User: What stands out on this target is a phenylalanine on its surface, an aromatic ring a binder could cover with nonpolar side chains. The target is a response regulator receiver domain from unclassified Novosphingobium, and a 63-residue minibinder is the starting point.

Target sequence: MARVLLVEDEFLVRQLAADELSDAGHDVTEAENGDSAYQILLGQQPFDLVMTDIRMPGALDGWALGAEALRLRPSLAVVYSSGFSTEIRPLTERERMLPKPYRMNQLVDMVDALLGGGS
Starting binder: MSELRELMKKMADHYKKEGKTSITKEEIMEFVKENDPDMVALVEANLEKTKDVQQIYYAAQNP

Computed backbone of the complex, before any changes:
């Protein structure tokens, strides 16, 4: 069980992902963009993982959001969802890339592996 | 809104059983028109804004 901040601007994709993560036993908080997610991370709510699209409208894209999440909360894991754009950046051990299209079992397996690896 | 999620799951199951590895916005709309015509306007509005139809398809595939 993980506390997940799910950041996705496309409603159907966000709802399907949130549904599957919740069904897998995770606690999901949704944000529609990087700016809203950043405000949530400034607050008091605990999280174990941020799942974010790279391309989102607003001032913060997913790369910037992931960097800020890790600065604010160094113990977080971050999963970046990438589309057809192939911008590749070096990732830390706390970060993973999940290329689209992905099935929900791939997302759930990645979340479990990232958070189960702490022992 | 749960009705929309369930409709997309039924759509994905339908095309997966046909063996499709990818679908189009038109195929989604064809399914919706045939299976839930009252939802056509809502689904069409959501698809107009979507950037990745394949992610909808793949996200909806799990039972």
């Amino acid at each position: 069980m993980a506390r997940v901040l799910l950041v996705e601007d496309e409603f159907l994709v966000r709802q399907l992902a949130a549904d599957e993560l919740s069904d897998a036993g995770h606690d999901v908080t949704e944000a529609e963009n990087g700016d809203s997610a950043y405000q949530i991370l400034l607050g008091q709510q605990p999280f174990d993982l941020v799942m974010t699209d790279i391309r989102m409208p607003g001032a913060l894209d997913g790369w910037a959001l992931g960097a800020e999440a890790l600065r604010l909360r160094p113990s977080l894991a971050v999963v970046y969802s990438s589309g057809f754009s192939t911008e590749i950046r070096p990732l830390t051990e706390r970060e993973r890339m999940l290329p689209k299209p992905y099935r929900m079992n791939q997302l759930v397996d990645m979340v479990d592996a990232l958070l189960g690896g702490g022992s | 809104m749960s009705e929309l999620r369930e409709l997309m799951k039924k759509m994905a199951d339908h095309y997966k059983k046909e063996g499709k590895t990818s679908i189009t916005k038109e195929e989604i709309m064809e399914f919706v028109k045939e299976n839930d015509p009252d939802m056509v306007a809502l689904v069409e509005a959501n698809l107009e804004k979507t950037k990745d139809v394949q992610q909808i398809y793949y996200a909806a595939q799990n039972p």

How does the starting binder meet that ring?

Expert: The ring is the target's F11, and the binder's M1 and L4 cover it. Nearby, binder residues M8, N46 and I56 lie on the target's L12, while Q55 and Y58 meet the loop running from K100 to R103. Acidic residues such as D9, E10 and D19 border the site, so charge matters as well as fit. Everything here, structures and rankings alike, is a plausible but unverified prediction from a structural model; nothing has been measured. Each design changes the best one so far, which I'll call the reference.

User: Take the starting binder as the reference, then. What about I56→V, A59→G and N62→P together?

Expert: I56 and A59 are on helix 4, where I56 rests on the target's L12 and A59 on L16 and M104. N62, in the loop after that helix, has no steady target contact. The triple mutation ranks far worse, and the reference stays. The model gives no trustworthy placement, so new contacts can't be read. Two of the mutations trim nonpolar bulk facing L12 and L16, which may contribute, but the three can't be separated.

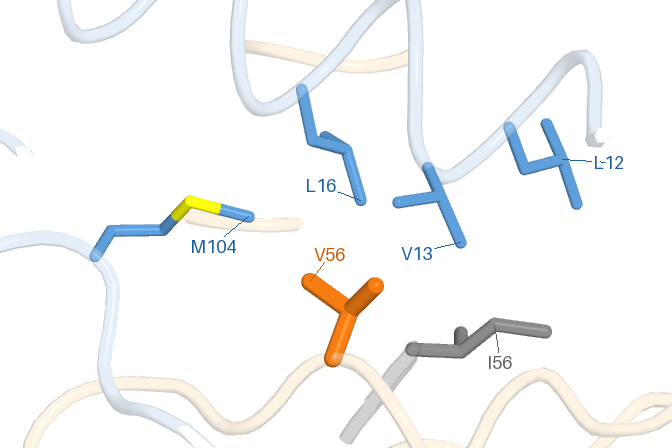
Close-up of I56→V, old side chain in gray and new one in orange, with the target's L12, V13, L16 and M104 in blue. These views use one predicted model apiece and draw its polar contacts as dashes; the text follows the consensus of the predictions, so the two can differ.

User: Next, M1→S, D13→E and V43→I, on that same reference?

Expert: M1, at the start of the chain, covers F11. D13 on helix 1 and V43 on helix 3 have no steady target contact. This design ranks better and becomes the new reference, carrying all three mutations. S1 only grazes the target's Q15 and D19, E13 still contacts nothing, and I43 lightly meets L12. Elsewhere, the binder's R5 now forms salt bridges with E20 and D23, while K9 loses its salt bridge with D19 and M8 leaves L12. The new R5 pairings may help, but no single mutation can be credited.

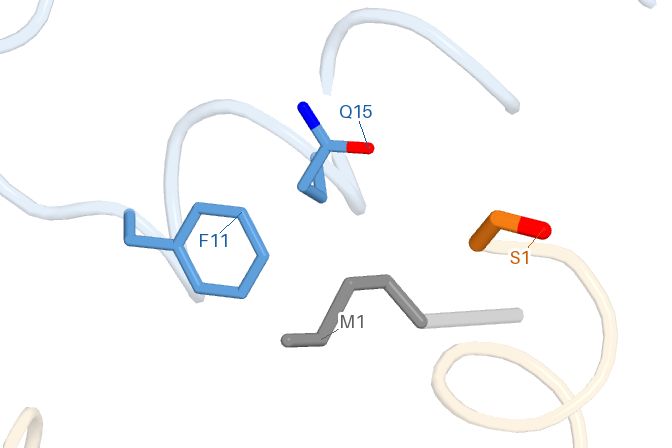
Close-up of M1→S, with the target's F11 and Q15.

User: With those three in place, what does Y58→Q do?

Expert: Y58, on helix 4, lies against the target's P101 and R103. Changing it to glutamine ranks worse, so the reference holds. Q58 keeps P101 but loses R103; the binder's M8 also leaves L16, while D52 gains contact with K100. A likely reason is that a polar amide suits the nonpolar proline less well than an aromatic ring does.

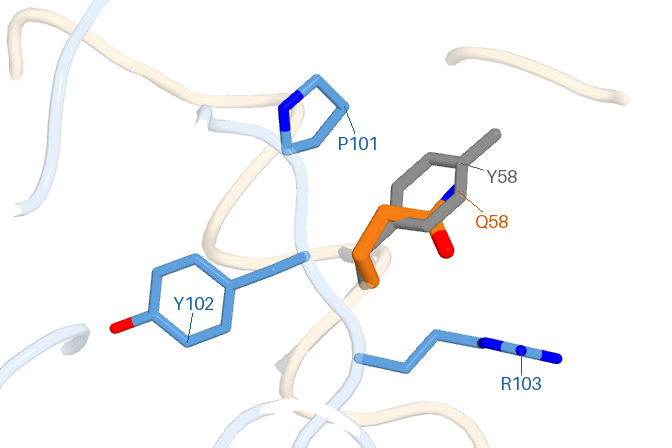
Close-up of Y58→Q, with the target's P101, Y102 and R103.

User: And R5→K, T50→H and Q61→E together?

Expert: R5, on helix 1, lies against D19 and forms salt bridges with E20 and D23. T50, in the loop before helix 4, hydrogen-bonds to E10, and Q61 lightly touches R103. The combination is computed to be strongly unfavorable, and the reference stays. No reliable pose emerges. Charge alone doesn't offer an obvious reason, since lysine keeps R5's positive charge and a glutamate at 61 would be opposite in charge to R103. The cause remains open.

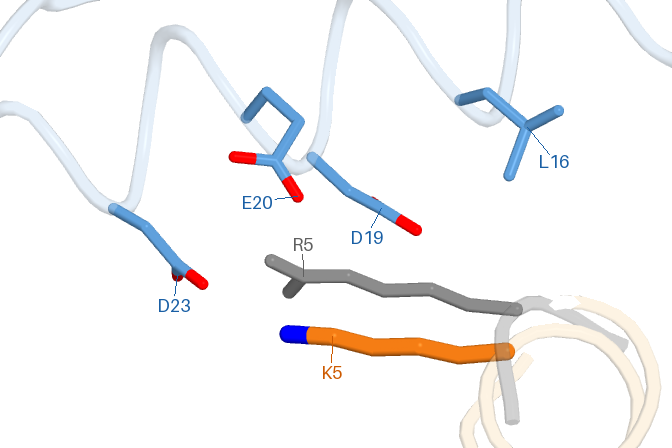
Close-up of R5→K, laid onto the earlier design's pose, with the target's L16, D19, E20 and D23.

User: Back to position 58: what if the tyrosine becomes alanine?

Expert: The tyrosine starts from the same contacts, P101 and R103. Y58→A ranks level with the reference, which is kept. A58 still rests on P101 but no longer reaches R103. Alanine is small yet nonpolar, which may be why it is tolerated beside the proline where glutamine is less so.

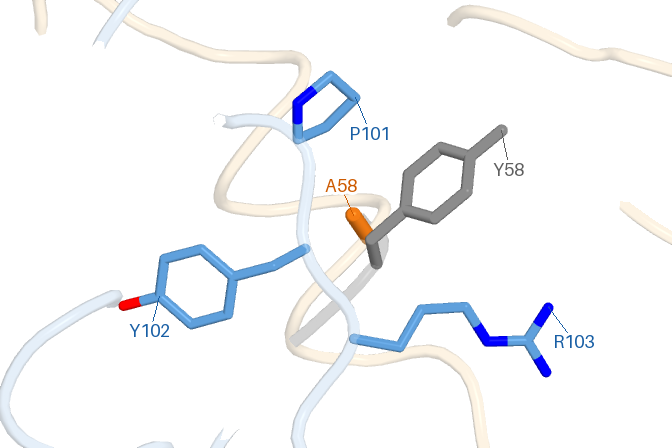
Close-up of Y58→A, with the target's P101, Y102 and R103.

User: What about K51→V?

Expert: K51 is in the loop between helices 3 and 4. It has a salt bridge with the target's D9, a backbone hydrogen bond to E10, and a side-chain hydrogen bond to the backbone of R55. With valine there, the design ranks far lower, and the reference stands. V51 merely brushes E10. The binder's K9 also loses its salt bridge with E20, and T50 its hydrogen bond to E10, although M8 regains L12. Valine's side chain offers neither charge nor hydrogen bonding, a probable handicap beside these acids.

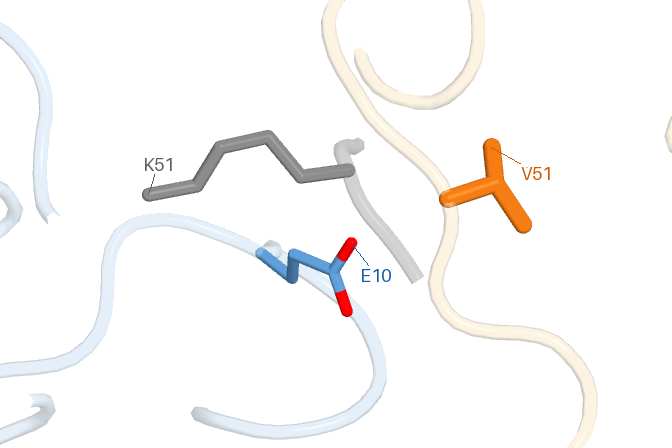
Close-up of K51→V, with the old binder laid onto the new pose and the target's E10.

User: Suppose K51 becomes arginine instead, alongside Q54→D and Q55→E?

Expert: K51 has the contacts just described. On helix 4, Q54 lightly touches P101, while Q55 lies against V13, K100 and Y102 and uses its side chain to hydrogen-bond to Y102's backbone. The trio ranks worse, leaving the reference unchanged. R51 keeps the salt bridge with D9 but loses both hydrogen bonds, and D54 has no steady contact. E55 gains a salt bridge with K100 but loses Y102 and sits near the like-charged E8 and D53. That repulsion may outweigh the gain, though the three mutations remain entangled.

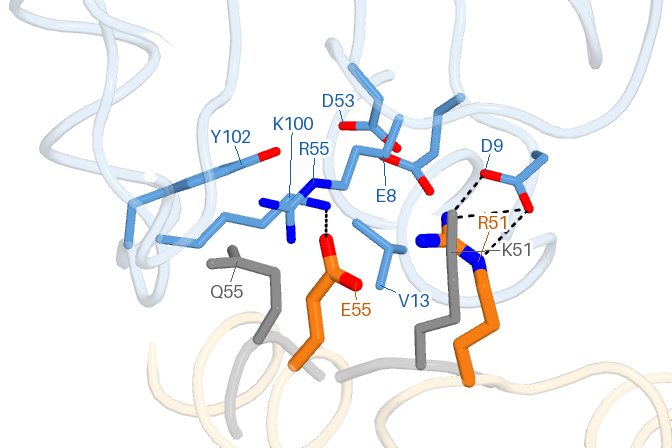
Close-up of Q55→E and K51→R, with the target's E8, D9, V13, D53, R55, K100 and Y102.

User: How about I23→V?

Expert: I23 is in a loop and has no steady contact with the target. The mutation makes no real difference to the ranking, and the reference is retained. V23 contacts nothing on the target either. Swapping one nonpolar residue for a slightly smaller one away from the interface would be expected to matter little.

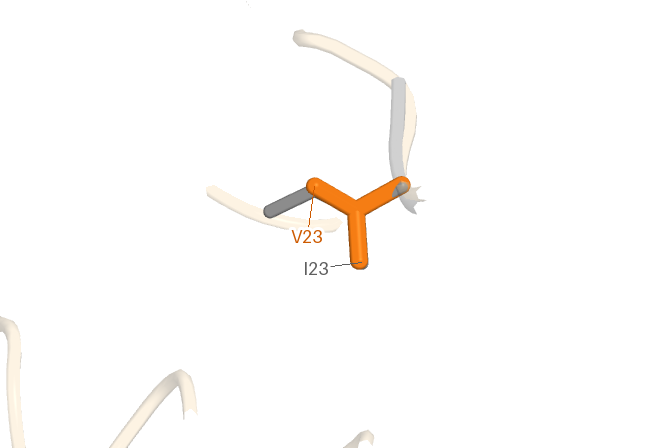
Close-up of I23→V, with no target residue close enough to be drawn.

User: Then L42→Q, K49→F and Y58→F?

Expert: On helix 3, L42 covers F11 and K49 lightly touches E10; Y58 still meets P101 and R103. Together the mutations rank far worse, so none is adopted. Q42 only skims F11 and F49 finds no steady contact, while F58 keeps both its partners and adds Y102. The binder's M8 also leaves L16, and T50 loses its hydrogen bond to E10. Putting a polar residue against F11 is a plausible weakness, but the design doesn't isolate it.

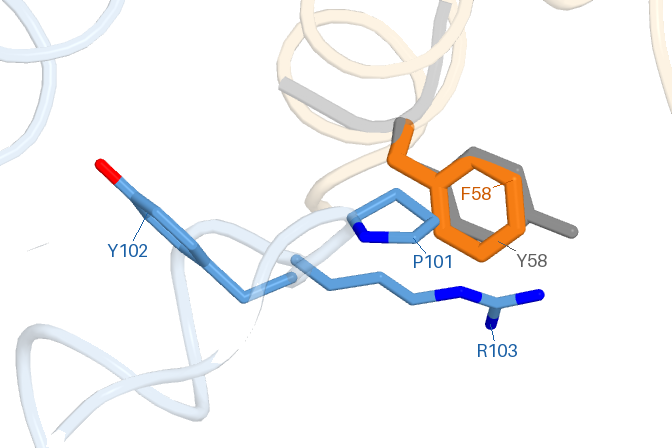
Close-up of Y58→F, with the target's P101, Y102 and R103.

User: What happens with A60→V?

Expert: A60, near the end of helix 4, just touches L16. Valine leaves the ranking about where it was, and the reference is unchanged. V60 makes fuller contact with L16, R5 gains a hydrogen bond to D19's backbone, and D52 meets K100. Against that, the binder's L4 leaves F11, A59 leaves L16, and T50 loses its hydrogen bond to E10. The extra nonpolar bulk may simply be offset by these losses.

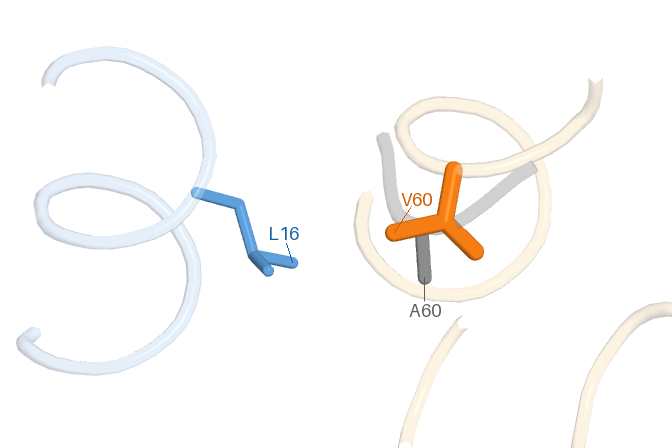
Close-up of A60→V, with the target's L16.

User: And I56→L, A60→G and N62→S as a set?

Expert: I56 rests on L12, A60 just touches L16, and N62 lightly touches R103. This set is computed to be favorable: it ranks higher, and all three mutations join the reference. L56 covers V13 as well as L12, G60 has no steady contact, and S62 forms a backbone hydrogen bond to R103. Elsewhere, D52 gains a backbone hydrogen bond to E10, while L4 loses F11 and T50 loses E10. Leucine's broader nonpolar contact may help, but the set can't be divided into individual effects.

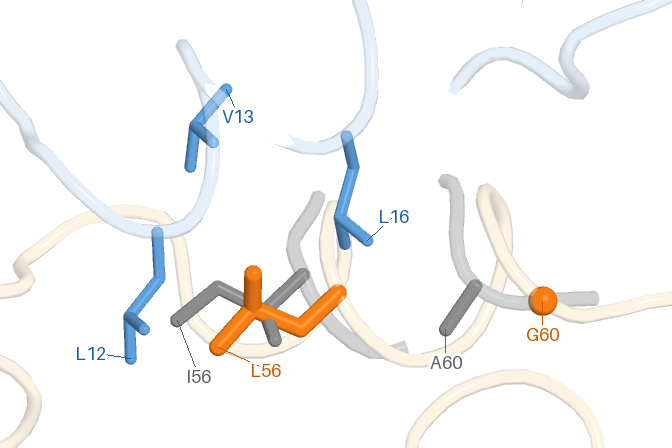
Close-up of I56→L and A60→G, with the target's L12, V13 and L16.

User: Does Y58→A behave differently on this updated reference?

Expert: Here Y58 lies against P101 and Y102 rather than R103. Once again alanine ranks about equal, and the reference keeps its tyrosine. A58 retains P101 and gives up Y102. As before, a small nonpolar side chain seems compatible with the proline.

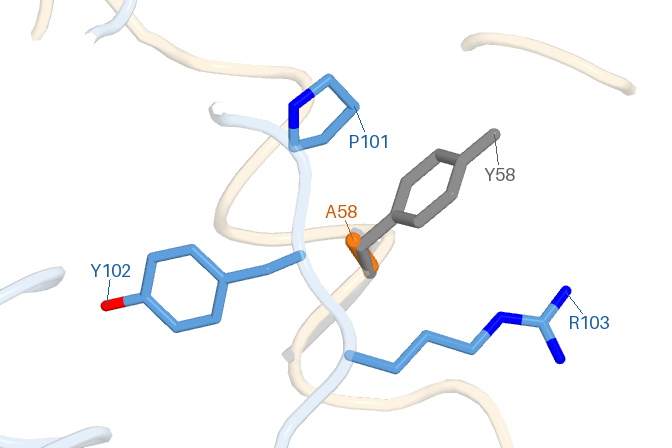
Close-up of Y58→A, with the target's P101, Y102 and R103.

User: Turning to helix 3, what about N46→D?

Expert: N46 lies against F11 and L12. The aspartate version ranks worse, so asparagine stays. D46 touches the same two residues, while the binder's Y58 shifts from Y102 to R103. The contacts explain little; the likeliest reason is the added negative charge, set against nonpolar residues in a largely acidic neighborhood.

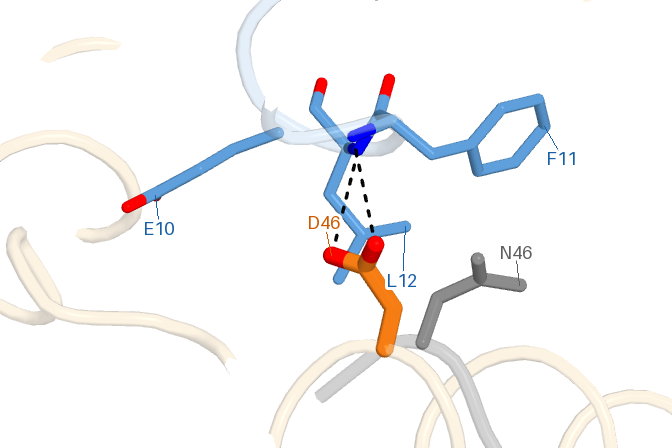
Close-up of N46→D, with the target's E10, F11 and L12.

User: And K51→H?

Expert: In the present reference, K51 keeps its backbone hydrogen bond to E10 but no longer pairs with D9. Histidine ranks on a par with it, so there is no change to carry forward. H51 retains the backbone bond and adds another hydrogen bond to E10. Histidine's polar ring can plausibly stand in for lysine beside this acid.

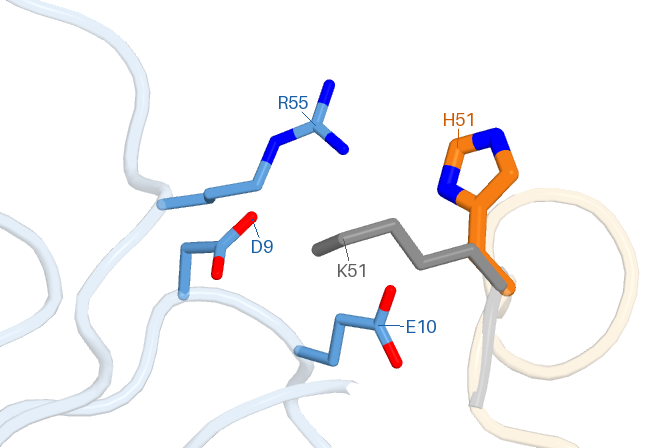
Close-up of K51→H, with the target's D9, E10 and R55.

User: What if N46→Y, Q55→N and Q61→T are combined?

Expert: N46 touches F11 and L12. Q55 lies against V13 and Y102, with its side chain hydrogen-bonded to Y102's backbone, and Q61 hydrogen-bonds to R103. The combination ranks far lower, and the reference remains. The model can't place this binder reliably. Asparagine is shorter than glutamine and may fall short of Q55's partners, but the other two mutations could be responsible as well.

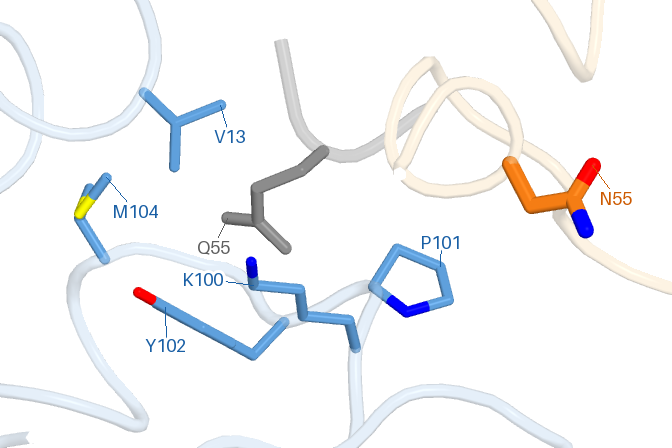
Close-up of Q55→N, laid onto the earlier design's pose, with the target's V13, K100, P101, Y102 and M104.

User: How do L56→I, Y58→N and P63→A fare together?

Expert: L56 covers L12 and V13, Y58 meets P101 and Y102, and P63, at the chain's end, touches N105. As a group these are computed to be highly unfavorable, and the reference is kept. I56 retains only L12, N58 makes slight contact with P101, Y102 and R103, and A63 just reaches E20. D52 also loses its backbone hydrogen bond to E10, though Q55 gains K100. Lost nonpolar contact is a reasonable explanation, shared among mutations that can't be told apart.

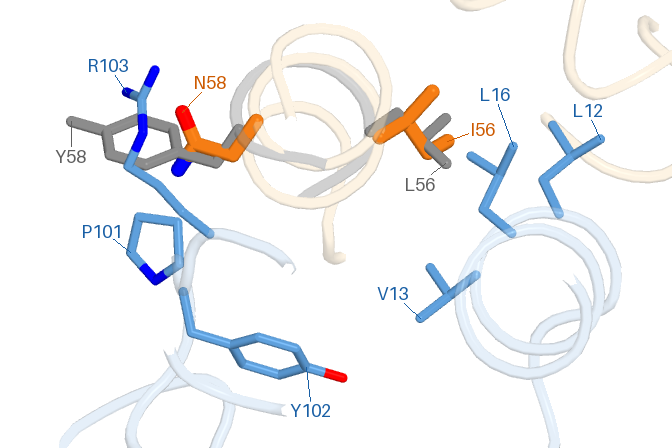
Close-up of Y58→N and L56→I, with the target's L12, V13, L16, P101, Y102 and R103.

User: And Q55→V by itself?

Expert: Q55 touches V13 and Y102 and hydrogen-bonds through its side chain to Y102's backbone. This one mutation ranks far worse, and glutamine stays in the reference. No dependable pose remains to compare. Valine can cover nonpolar surface but can't make that side-chain hydrogen bond, which probably counts against it.

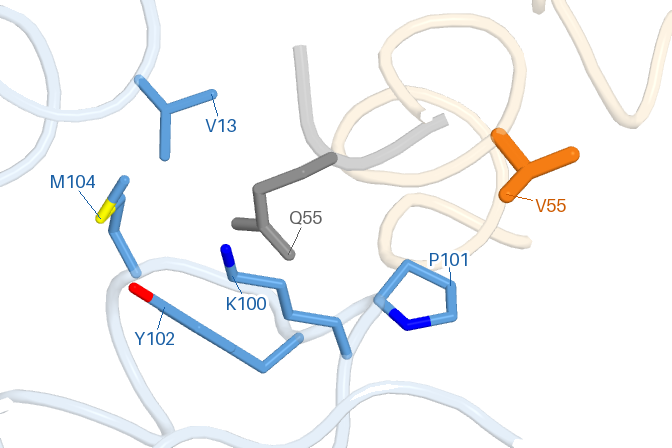
Close-up of Q55→V, laid onto the earlier design's pose, with the target's V13, K100, P101, Y102 and M104.

User: What about Q55→T, with L4→F and K49→R?

Expert: L4, on helix 1, covers L12 and L16; K49 lightly touches E10; Q55 has the contacts just given. The trio ranks far lower, so the reference stands. F4 keeps both leucines and adds Q15, and R49 still only brushes E10. T55 holds on to Y102 but loses V13 and the hydrogen bond to Y102's backbone. R5 also loses its bond to D19's backbone. Threonine's shorter side chain may be part of the problem, though the design doesn't single it out.

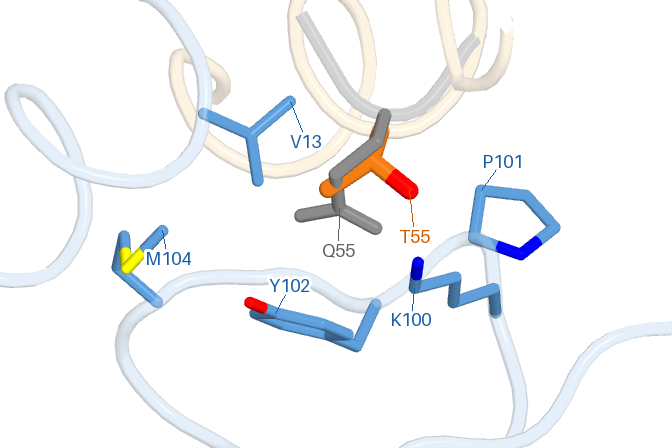
Close-up of Q55→T, with the target's V13, K100, P101, Y102 and M104.

User: And S62→P?

Expert: S62 makes a backbone hydrogen bond to R103. Proline at this position ranks better, and the mutation enters the reference. P62 only lightly touches R103, so the direct contacts don't explain the gain. Proline is more rigid than serine and may favor a suitable loop shape, but that is a guess.

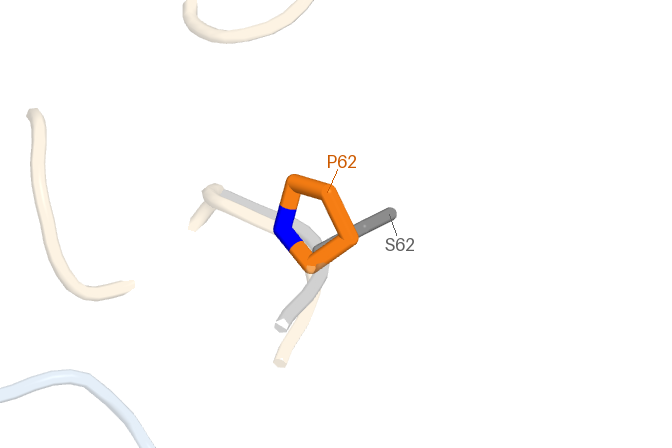
Close-up of S62→P, with no target residue close enough to be drawn.

User: Where does the reference stand now?

Expert: This is the overall best, and it ranks far better than the starting binder. It carries M1→S, D13→E, V43→I, I56→L and A60→G, plus proline at 62, reached from asparagine by way of serine.

Final binder: SSELRELMKKMAEHYKKEGKTSITKEEIMEFVKENDPDMVALIEANLEKTKDVQQLYYAGQPP

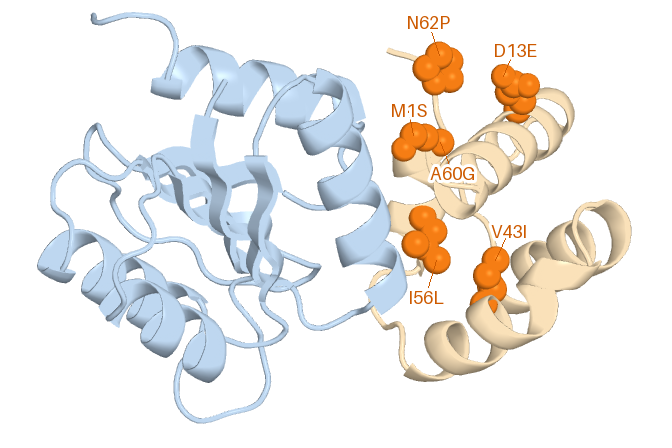
The whole final complex, with the target in pale blue, the binder in pale orange, and side chains that differ from the start as orange spheres.

User: So what does this target want from a binder?

Expert: The predictions favor a nonpolar face with polar residues placed precisely around it. In the final model, L4, M8, L42, I43, L47 and L56 cover the target's F11, L12, V13 and L16. Leucine looks suitable at 56, and a polar residue at 42 looks risky, though both hints come from grouped mutations. At 46, asparagine is preferred to aspartate.

Position 55 gives the clearest warning: keep glutamine, which touches V13 and Y102 and bonds to Y102's backbone. Valine alone ranks far worse, and the designs with glutamate, asparagine or threonine there also fall, though in company. At 58, a nonpolar contact with P101 seems to be enough: alanine twice matches tyrosine, while glutamine ranks worse.

Beside the acids, position 51 favors a side chain that can carry charge or hydrogen-bond. Lysine and histidine rank alike in the later reference, whereas valine ranked far lower in an earlier one. R5 is modelled in salt bridges with E20 and D23, but its replacement was never tested alone. At 62, proline is favored over serine in the later background, even though it also appeared in an early trio that fell. Above all, avoid shortening or stripping the polar group from residue 55, and avoid adding negative charge at 46.